# Editing a minibinder against Ferredoxin-3

The target was Ferredoxin-3 from Cyanophyceae.

Target sequence: MATLTGLTFGGQVWTPQFVEAVNQDKCIGCGRCFKACGRNVLILQALNENGEFVEDEEGEEIERKVMSIIHPEYCIGCQACARACPKNCYTHSPLEHN

Starting binder sequence: PPGYVDIVLDALDSEYGDKLVEIAKEIIENGLDDVDESIVKEALDILIDFAKENGYDVSNMDDDDREILLDTFISIVEEGPDMIEWAKKYPQ

Structure prediction before any mutation:
Amino acid sequence: MATLTGLTFGGQVWTPQFVEAVNQDKCIGCGRCFKACGRNVLILQALNENGEFVEDEEGEEIERKVMSIIHPEYCIGCQACARACPKNCYTHSPLEHN
Amino acid sequence: PPGYVDIVLDALDSEYGDKLVEIAKEIIENGLDDVDESIVKEALDILIDFAKENGYDVSNMDDDDREILLDTFISIVEEGPDMIEWAKKYPQ
Repeated sequence: MATLTGLTFGGQVWTPQFVEAVNQDKCIGCGRCFKACGRNVLILQALNENGEFVEDEEGEEIERKVMSIIHPEYCIGCQACARACPKNCYTHSPLEHN
Repeated sequence: PPGYVDIVLDALDSEYGDKLVEIAKEIIENGLDDVDESIVKEALDILIDFAKENGYDVSNMDDDDREILLDTFISIVEEGPDMIEWAKKYPQ
């Protein structure tokens, strides 16, 4: 697999930066990145007081919510999630892409 | 529901696309901090009008949502035409 490259509108060489990780310790669960992306790359997850992910929020005491990467394969490398994040939670890297 | 990335990508592929690309080139040539605010506002107005005309639900957009939409547009145009072209291969 070759590293994907292209040009910006200004003619500069560009290497796409695909989503790699969310720093969940910084995440405040605001959902801004989720609104921006919309391509099912991200999912908002709930945590209880013990730091455990919960599926059924109705039956649990929810301590906080954090964004998680569920389908990184749907990422197109636009970095809109990072631009939208007020806490700078996102790490991107130049991954080979089919 | 579709996110702002898809609104921007669809708008770029629409009849508004030439104007949005013209705006993008001006932003990139001058730098976002140095470009006339009216050019950035024009891009946002186009994106919102496109969204309304094409069945996207923008009725509840507040100022924060508009900021996210604008940031999404800027993020996409900074990546450039080659990213936009291959993104067309991915379904919403």

All structures and binding outcomes here were computed predictions, with no experiment behind them.

## Around target Trp14, Arg83 and Ile76

Step 1 made Val77Met and Glu79Arg in helix 4 of the starting binder, the first parent sequence. Val77 had rested on target Phe9, while Glu79 had hydrogen-bonded to target Trp14 and Gln79 and touched Cys78. The substitutions were neutral with respect to predicted affinity and were dropped. Met77 and Arg79 kept the same partners, suggesting that position 79 did not depend on a negative charge.

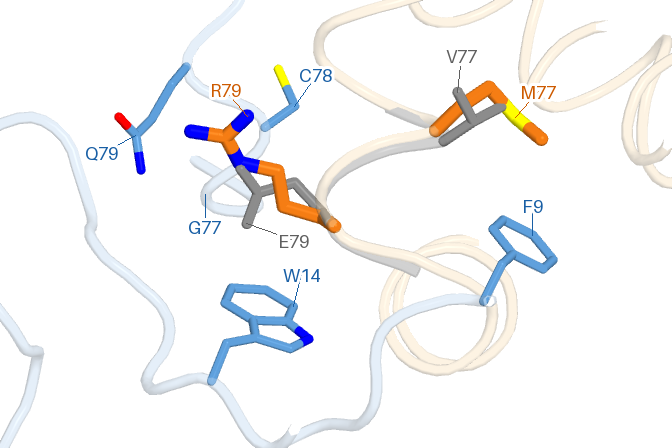
Glu79Arg and Val77Met near target Phe9, Trp14 and Gln79, with old side chains gray, new ones orange and target residues blue. The close-ups each come from a single predicted structure, whose polar contacts are dashed; a bond that most other predictions lack is treated as absent in the text.

Step 2 combined Asp71Leu in helix 4 with Tyr90Ile in the binder's tail. Asp71 had lain against target Arg83, and Tyr90 against target His97, with a backbone hydrogen bond to Arg39. The pair raised predicted affinity and entered the parent sequence. Leu71 stayed on target Arg83, Ile90 kept the backbone bond but settled on target Tyr74 and Ile76, and binder Glu67 gained a salt bridge to target Arg32. Better nonpolar packing probably helped, though neither edit was tested alone.

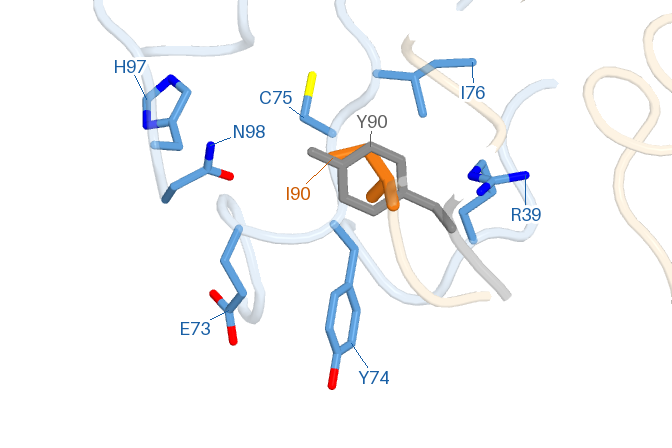
Tyr90Ile beside target Arg39, Tyr74, Ile76 and His97.

## Along the target's basic stretch, Arg32 to Arg39

Step 3 introduced Tyr4His, Val5Asp, Lys25Arg and Asp65Leu. In helix 1, Tyr4 and Val5 had made backbone hydrogen bonds to the target's Lys35–Ala36 segment. Lys25 had touched target Phe9, and Asp65 had paired with target Lys35. So edited, the binder was predicted to bind less strongly, and the parent sequence stood. The backbone bonds survived, but Leu65 could not form the salt bridge and Arg25 left target Phe9. Those losses, or the cost of confining a charged Asp5, could explain the decline.

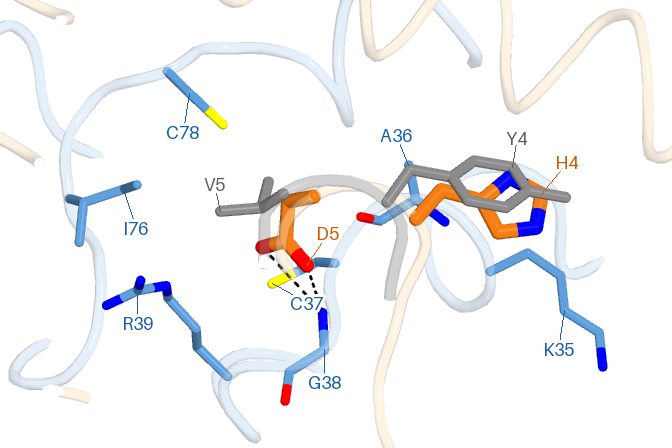
Val5Asp and Tyr4His along target Lys35, Ala36, Cys37 and Gly38.

Step 4 tried Tyr4Asn, Asp6Asn, Trp86Phe and Ala87Ser. Tyr4 had covered target Lys35 and Ala36, and Asp6 had formed a salt bridge with target Arg39. In helix 5, Trp86 had touched target Leu4 and Asn98, and Ala87 target Ile76. For this variant, the modelled interface bound about the same, and nothing was kept. Asn4 retained the backbone bonds, Asn6 hydrogen-bonded to target Arg39, Phe86 met target Leu4 and Phe18, and Ser87 stayed on target Ile76. Each apparently did much of its predecessor's job.

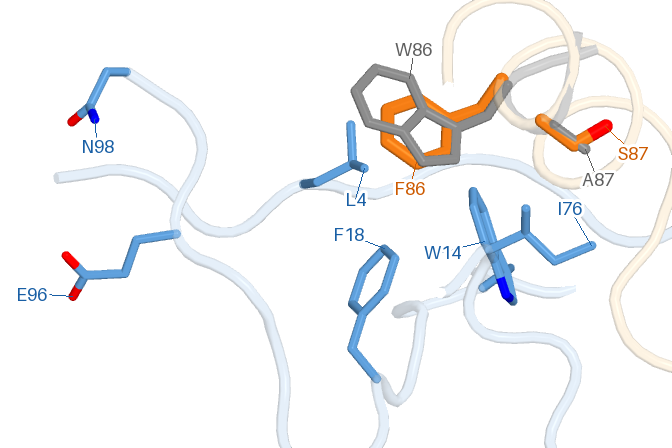
Trp86Phe and Ala87Ser near target Leu4, Phe18 and Ile76.

Step 5 paired Tyr4Phe, over target Lys35 and Ala36, with Glu67Gln, at a salt bridge to target Arg32. When both were introduced, predicted binding was left essentially unchanged, so the parent sequence remained. Phe4 reproduced the tyrosine's contacts, while Gln67 only grazed target Arg32. Both the hydroxyl and this bridge seemed dispensable, perhaps because binder Asp64 also paired with that arginine.

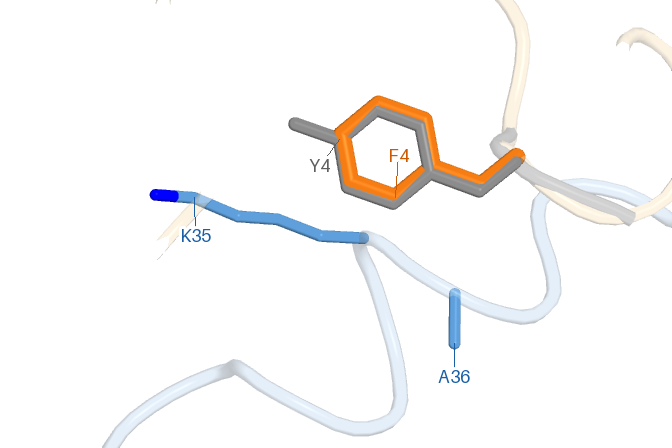
Tyr4Phe beside target Lys35 and Ala36.

Step 6 made Lys25Pro, Glu67Asp, Ile68Arg and Asp82Arg. Lys25 had met target Phe9, Glu67 target Arg32, and Ile68 target Arg32 and Ala36. Asp82 had touched target Gly6 and Trp14 and bonded to the Leu7 backbone. Following these edits, the complex showed severely impaired predicted binding, and all were discarded. Pro25 and Asp67 held no lasting contact, Arg82 only skimmed the target, and Arg68 put positive charge beside target Arg32. Repulsion and a proline within helix 2 were both plausible causes.

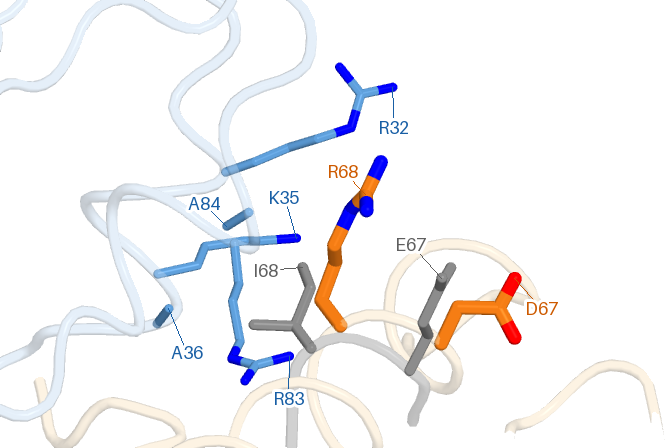
Ile68Arg and Glu67Asp near target Arg32, Lys35 and Ala36.

Step 7 combined Gly3Ser, Tyr4Arg, Leu9Phe and Ile74Leu. Tyr4 had bonded to the target's Lys35 and Ala36 backbone, whereas the other three had made only glancing contacts. The substitutions greatly reduced predicted affinity and were rejected. Ser3 bonded to target Cys37 and Phe9 of the binder reached target Ile76, but Arg4 lost the backbone bond to target Lys35, and binder Ile84 left target Phe9. Another cation beside this basic stretch may have been costly, although it was not isolated.

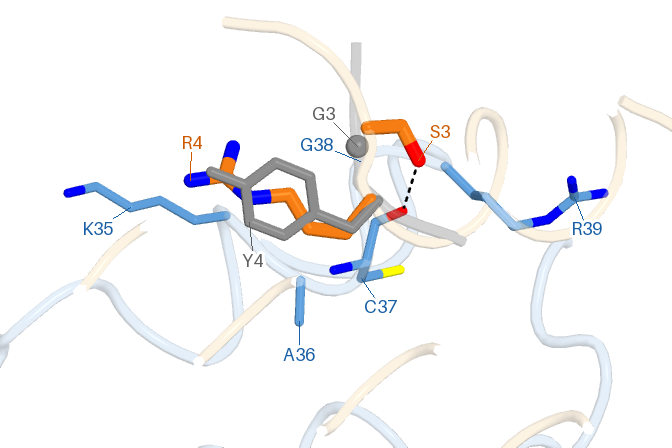
Tyr4Arg and Gly3Ser along target Lys35 through Arg39.

Step 8 tested Asp64Glu, lengthening a helix 4 acid that had paired with target Arg32. The edit kept predicted affinity about the same and was not adopted. Glu64 formed the same salt bridge, probably because the flexible arginine could accommodate either length.

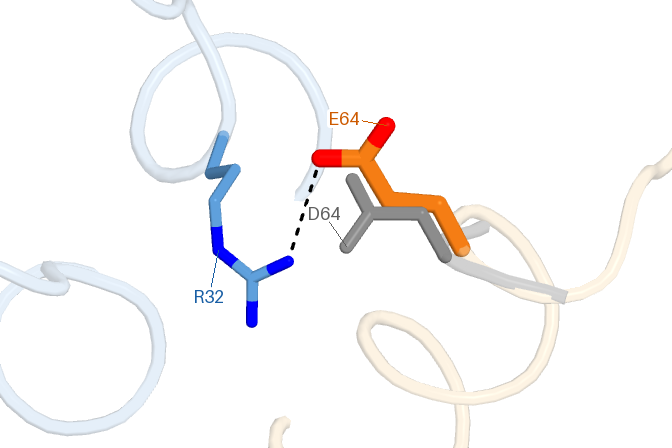
Asp64Glu beside target Arg32.

## The surface between target Trp14 and Cys78

Step 9 introduced Thr72Trp and Ala87Trp, where the smaller residues had sat against target Ala80 and Ile76, respectively. With these edits, the binder was expected to bind far less strongly, and neither was kept. Both tryptophans reached target Cys78, and Trp87 also touched target Trp14 and Ile76. However, binder Leu71 left target Arg83, and binder Ser75 lost its hydrogen bonds to the target backbone. The added bulk probably disturbed how helix 4 sat.

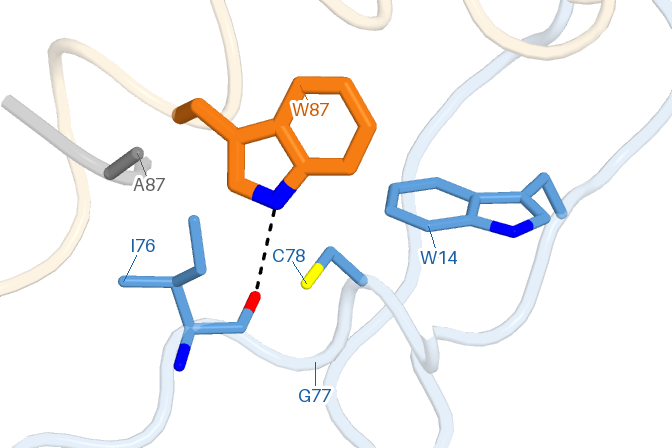
Ala87Trp among target Trp14, Ile76 and Cys78.

Step 10 made Glu79Ala, trimming a residue that had bonded to target Trp14 and Gln79 and leaned on Cys78. The variant's modelled interface bound better, and it became the parent sequence. Ala79 touched only target Trp14. Binder Ser75 traded its bonds to the target backbone for one to target Arg83, and the backbone of binder Ala87 gained one to target Arg39. Stripping water from a carboxylate on this largely nonpolar patch may have cost more than its hydrogen bonds repaid.

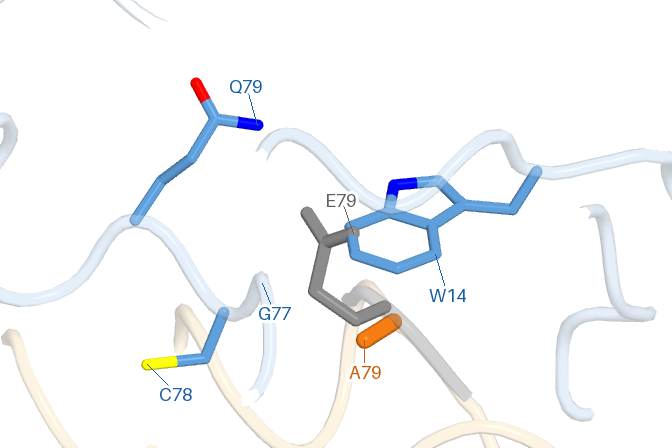
Glu79Ala near target Trp14, Cys78 and Gln79.

Step 11 tried Ala79His at the same contact with target Trp14. When it was introduced into the parent sequence, predicted binding was weakened, so alanine stayed. His79 added contact with target Cys78 and a backbone hydrogen bond to Trp14. Those gains did not explain the decline, but a polar ring might have paid a desolvation cost, as suspected for glutamate.

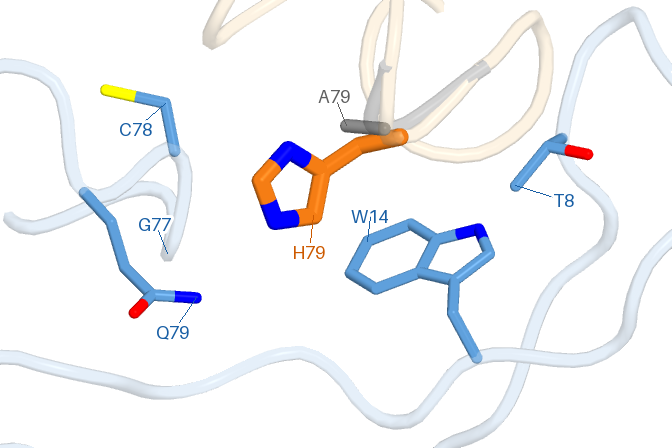
Ala79His near target Thr8, Trp14 and Cys78.

Step 12 made Pro81Ile and Trp86Ser in helix 5. Pro81 had nestled against target Thr8 and Phe9, and Trp86 against target Leu4. Following the edits, the modelled complex showed impaired binding, and both were dropped. Ile81 had no stable partner, Ser86 scarcely reached target Trp14, and the binder shifted, with its Asp82 leaving target Gly6 and Leu7. Either original ring may have helped to seat this helix.

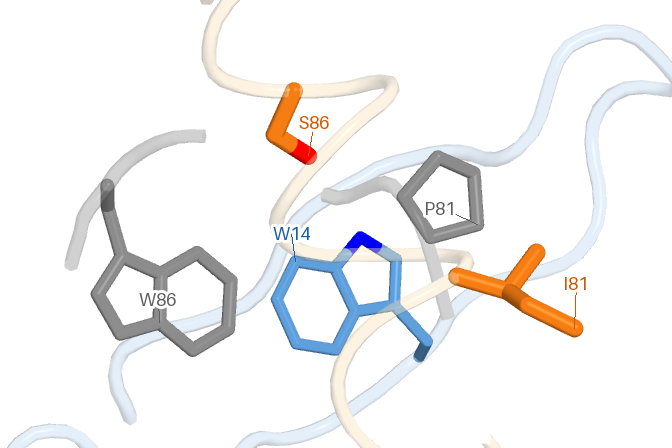
Trp86Ser and Pro81Ile with target Trp14, the old binder laid onto the new pose.

Step 13 tested Met83Phe in helix 5, where methionine had touched target Trp14 and Ile76. The substitution enhanced predicted affinity and was carried forward. Phe83 kept both partners and added target Pro16, Gly77 and Cys78, although binder Ala87 loosened its contacts. The broad, rigid ring probably filled this nonpolar surface more completely.

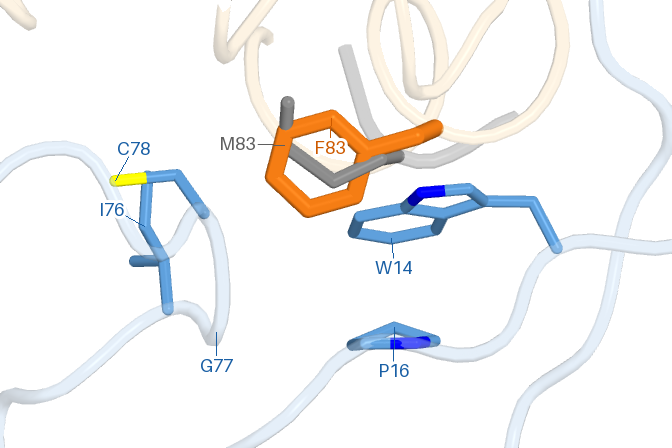
Met83Phe among target Trp14, Pro16, Ile76, Gly77 and Cys78.

## Beside target Arg39 and Ile76

Step 14 made Pro91Leu in the binder's tail, where proline had only brushed target Arg39. The edit lowered predicted affinity and was set aside. Leu91 was equally peripheral, so the contacts offered no explanation. Proline may have restrained the tail next to binder Ile90.

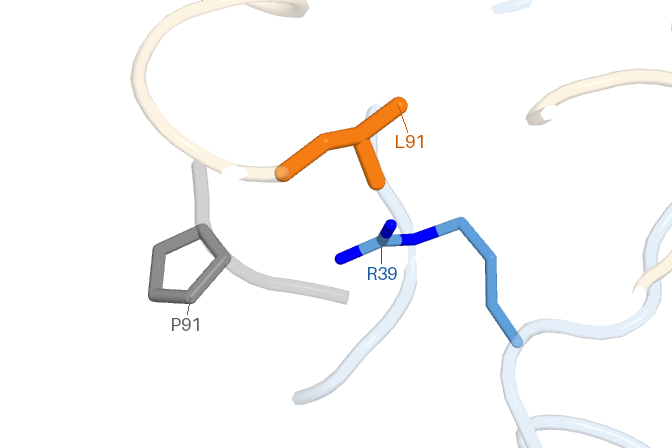
Pro91Leu beside target Arg39.

Step 15 introduced Ala87Gln, at a residue then in only faint contact with target Arg39 and Ile76. The edited binder was predicted to bind less strongly, and alanine was retained. Gln87 lay against target Ile76, but binder Phe83 lost target Pro16 and Gly77. Since serine had been tolerated in step 4 and tryptophan had accompanied a large loss in step 9, crowding seemed likely.

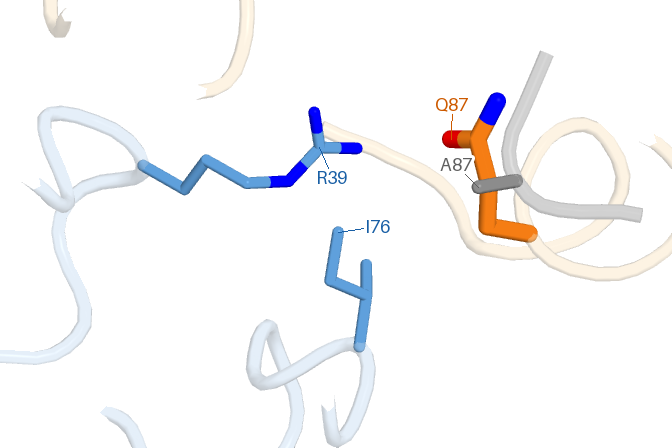
Ala87Gln near target Arg39 and Ile76.

Step 16 combined Val5Phe, Ile74Gln, Glu78Gln and Phe83Leu. Val5 had bonded to the target's Ala36 backbone, Ile74 had grazed target Arg83, Glu78 had paired with that arginine, and Phe83 had covered the patch around target Trp14. This variant's computed interface bound far worse, and the parent sequence stood. Phe5 reached target Arg39 and Ile76, and Gln74 met target Arg83, but the salt bridges from binder positions 6 and 78 disappeared. Binder Tyr4 left target Ala36, and Leu83 kept only target Trp14 and Pro16. Several losses probably added together.

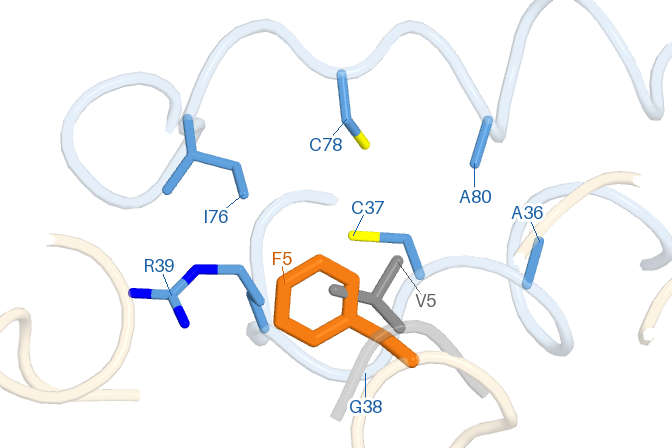
Val5Phe near target Ala36, Arg39 and Ile76.

## Contacts with target Phe9, Trp14 and Arg32

Step 17 made Asp64Gly and Pro81Gly. Asp64 had paired with target Arg32, and Pro81 had rested on target Thr8 and Phe9. When the glycines were introduced, predicted binding was greatly weakened, and they were discarded. Both made only marginal contact. Beyond the lost salt bridge and packing, glycine's flexibility may have loosened helices 4 and 5.

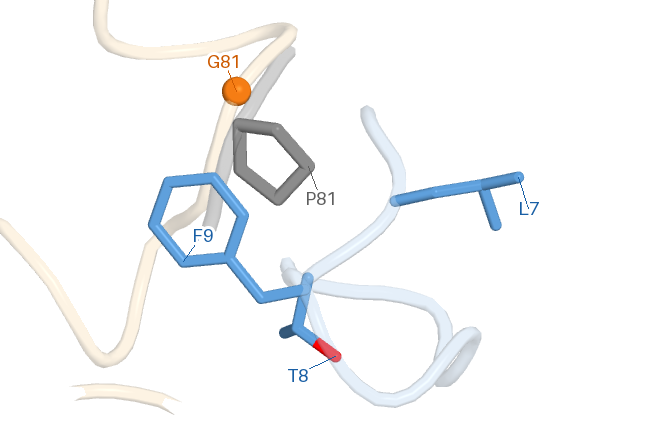
Pro81Gly beside target Leu7, Thr8 and Phe9.

Step 18 introduced Pro1Gly, Lys25Met, Asp34Ser and Ala79Met. Pro1 had brushed target Gly38, Lys25 had touched target Phe9, loop residue Asp34 had lacked a consistent partner, and Ala79 had met target Trp14. Following these edits, the complex showed improved predicted binding, and all four joined the parent sequence. Met79 spanned target Trp14, Ile76 and Cys78, Met25 stayed on target Phe9, and Gly1 and Ser34 remained peripheral. The binder's own Ile76 reached target Cys78, while its Asp82 left target Gly6 and Leu7. Nonpolar reach at position 79 was a plausible contributor, though no edit could be credited alone.

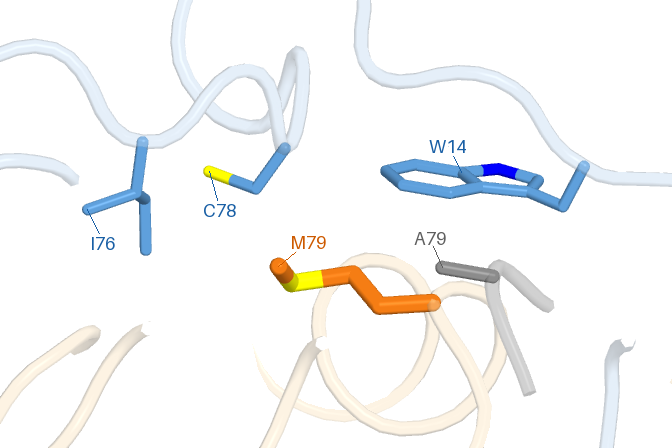
Ala79Met among target Trp14, Ile76 and Cys78.

Step 19 tested Glu67Gln by itself, at its salt bridge with target Arg32. The substitution was neutral for predicted affinity, and glutamate remained. Gln67 hydrogen-bonded to the same arginine, again suggesting that this charge was optional.

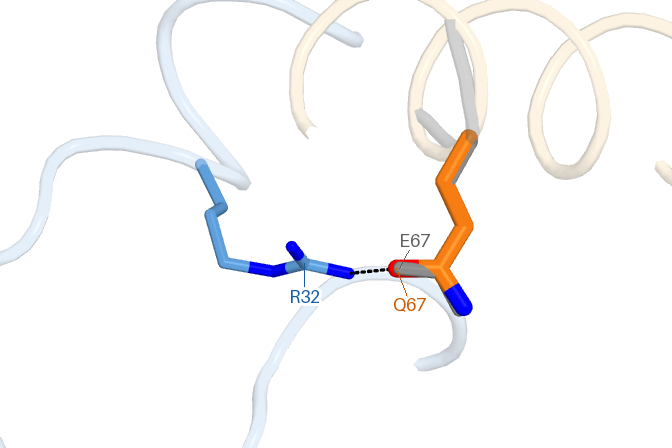
Glu67Gln beside target Arg32.

## The interface as a whole

The best design came from step 18 and carried Pro1Gly, Lys25Met, Asp34Ser, Asp71Leu, Glu79Met, Met83Phe and Tyr90Ile relative to the start. It was predicted to bind far better than the starting binder, with a confidently modelled interface.

Final binder sequence: GPGYVDIVLDALDSEYGDKLVEIAMEIIENGLDSVDESIVKEALDILIDFAKENGYDVSNMDDDDREILLLTFISIVEMGPDFIEWAKKIPQ

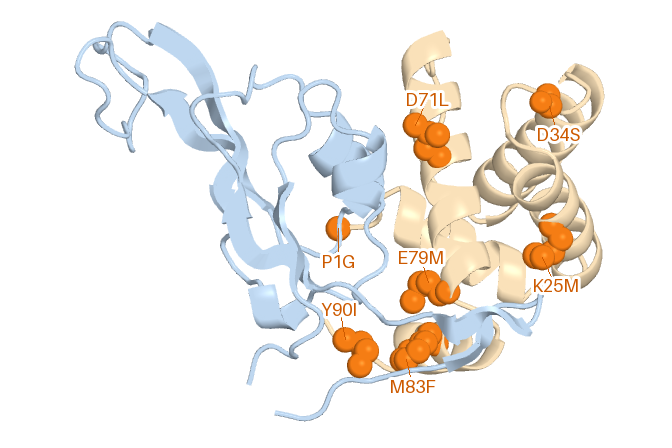
The whole final complex, with the target pale blue, the binder pale orange and side chains that differ from the start as orange spheres.

The predictions favored nonpolar coverage of target Trp14, Ile76 and Cys78. The clearest evidence was for phenylalanine at binder position 83 and for alanine over glutamate or histidine at 79. Met79, Ile90, Leu71 and Met25 each arrived within a favorable group of edits. In the final model, binder Phe83 lay toward target Leu4, Trp14 and Pro16, while Met79, Trp86, Ala87 and Ile90 covered target Ile76. Binder Val21, Met25, Val77, Pro81 and Ile84 surrounded target Phe9.

Around this core, the favored designs kept acids at binder positions 6, 64, 65 and 78, facing target Arg39, Arg32, Lys35 and Arg83, respectively, although amides were tolerated at 6 and 67. Binder positions 4 and 5 supplied backbone hydrogen bonds, with tyrosine, phenylalanine or asparagine acceptable at 4.

The predictions argued against a large side chain at binder position 87 and against replacing Pro91 with leucine. On the weaker evidence of combined edits, they also disfavored arginine at 4 or 68, bulk at 72, the loss of Pro81, and new glycines or prolines within the helices.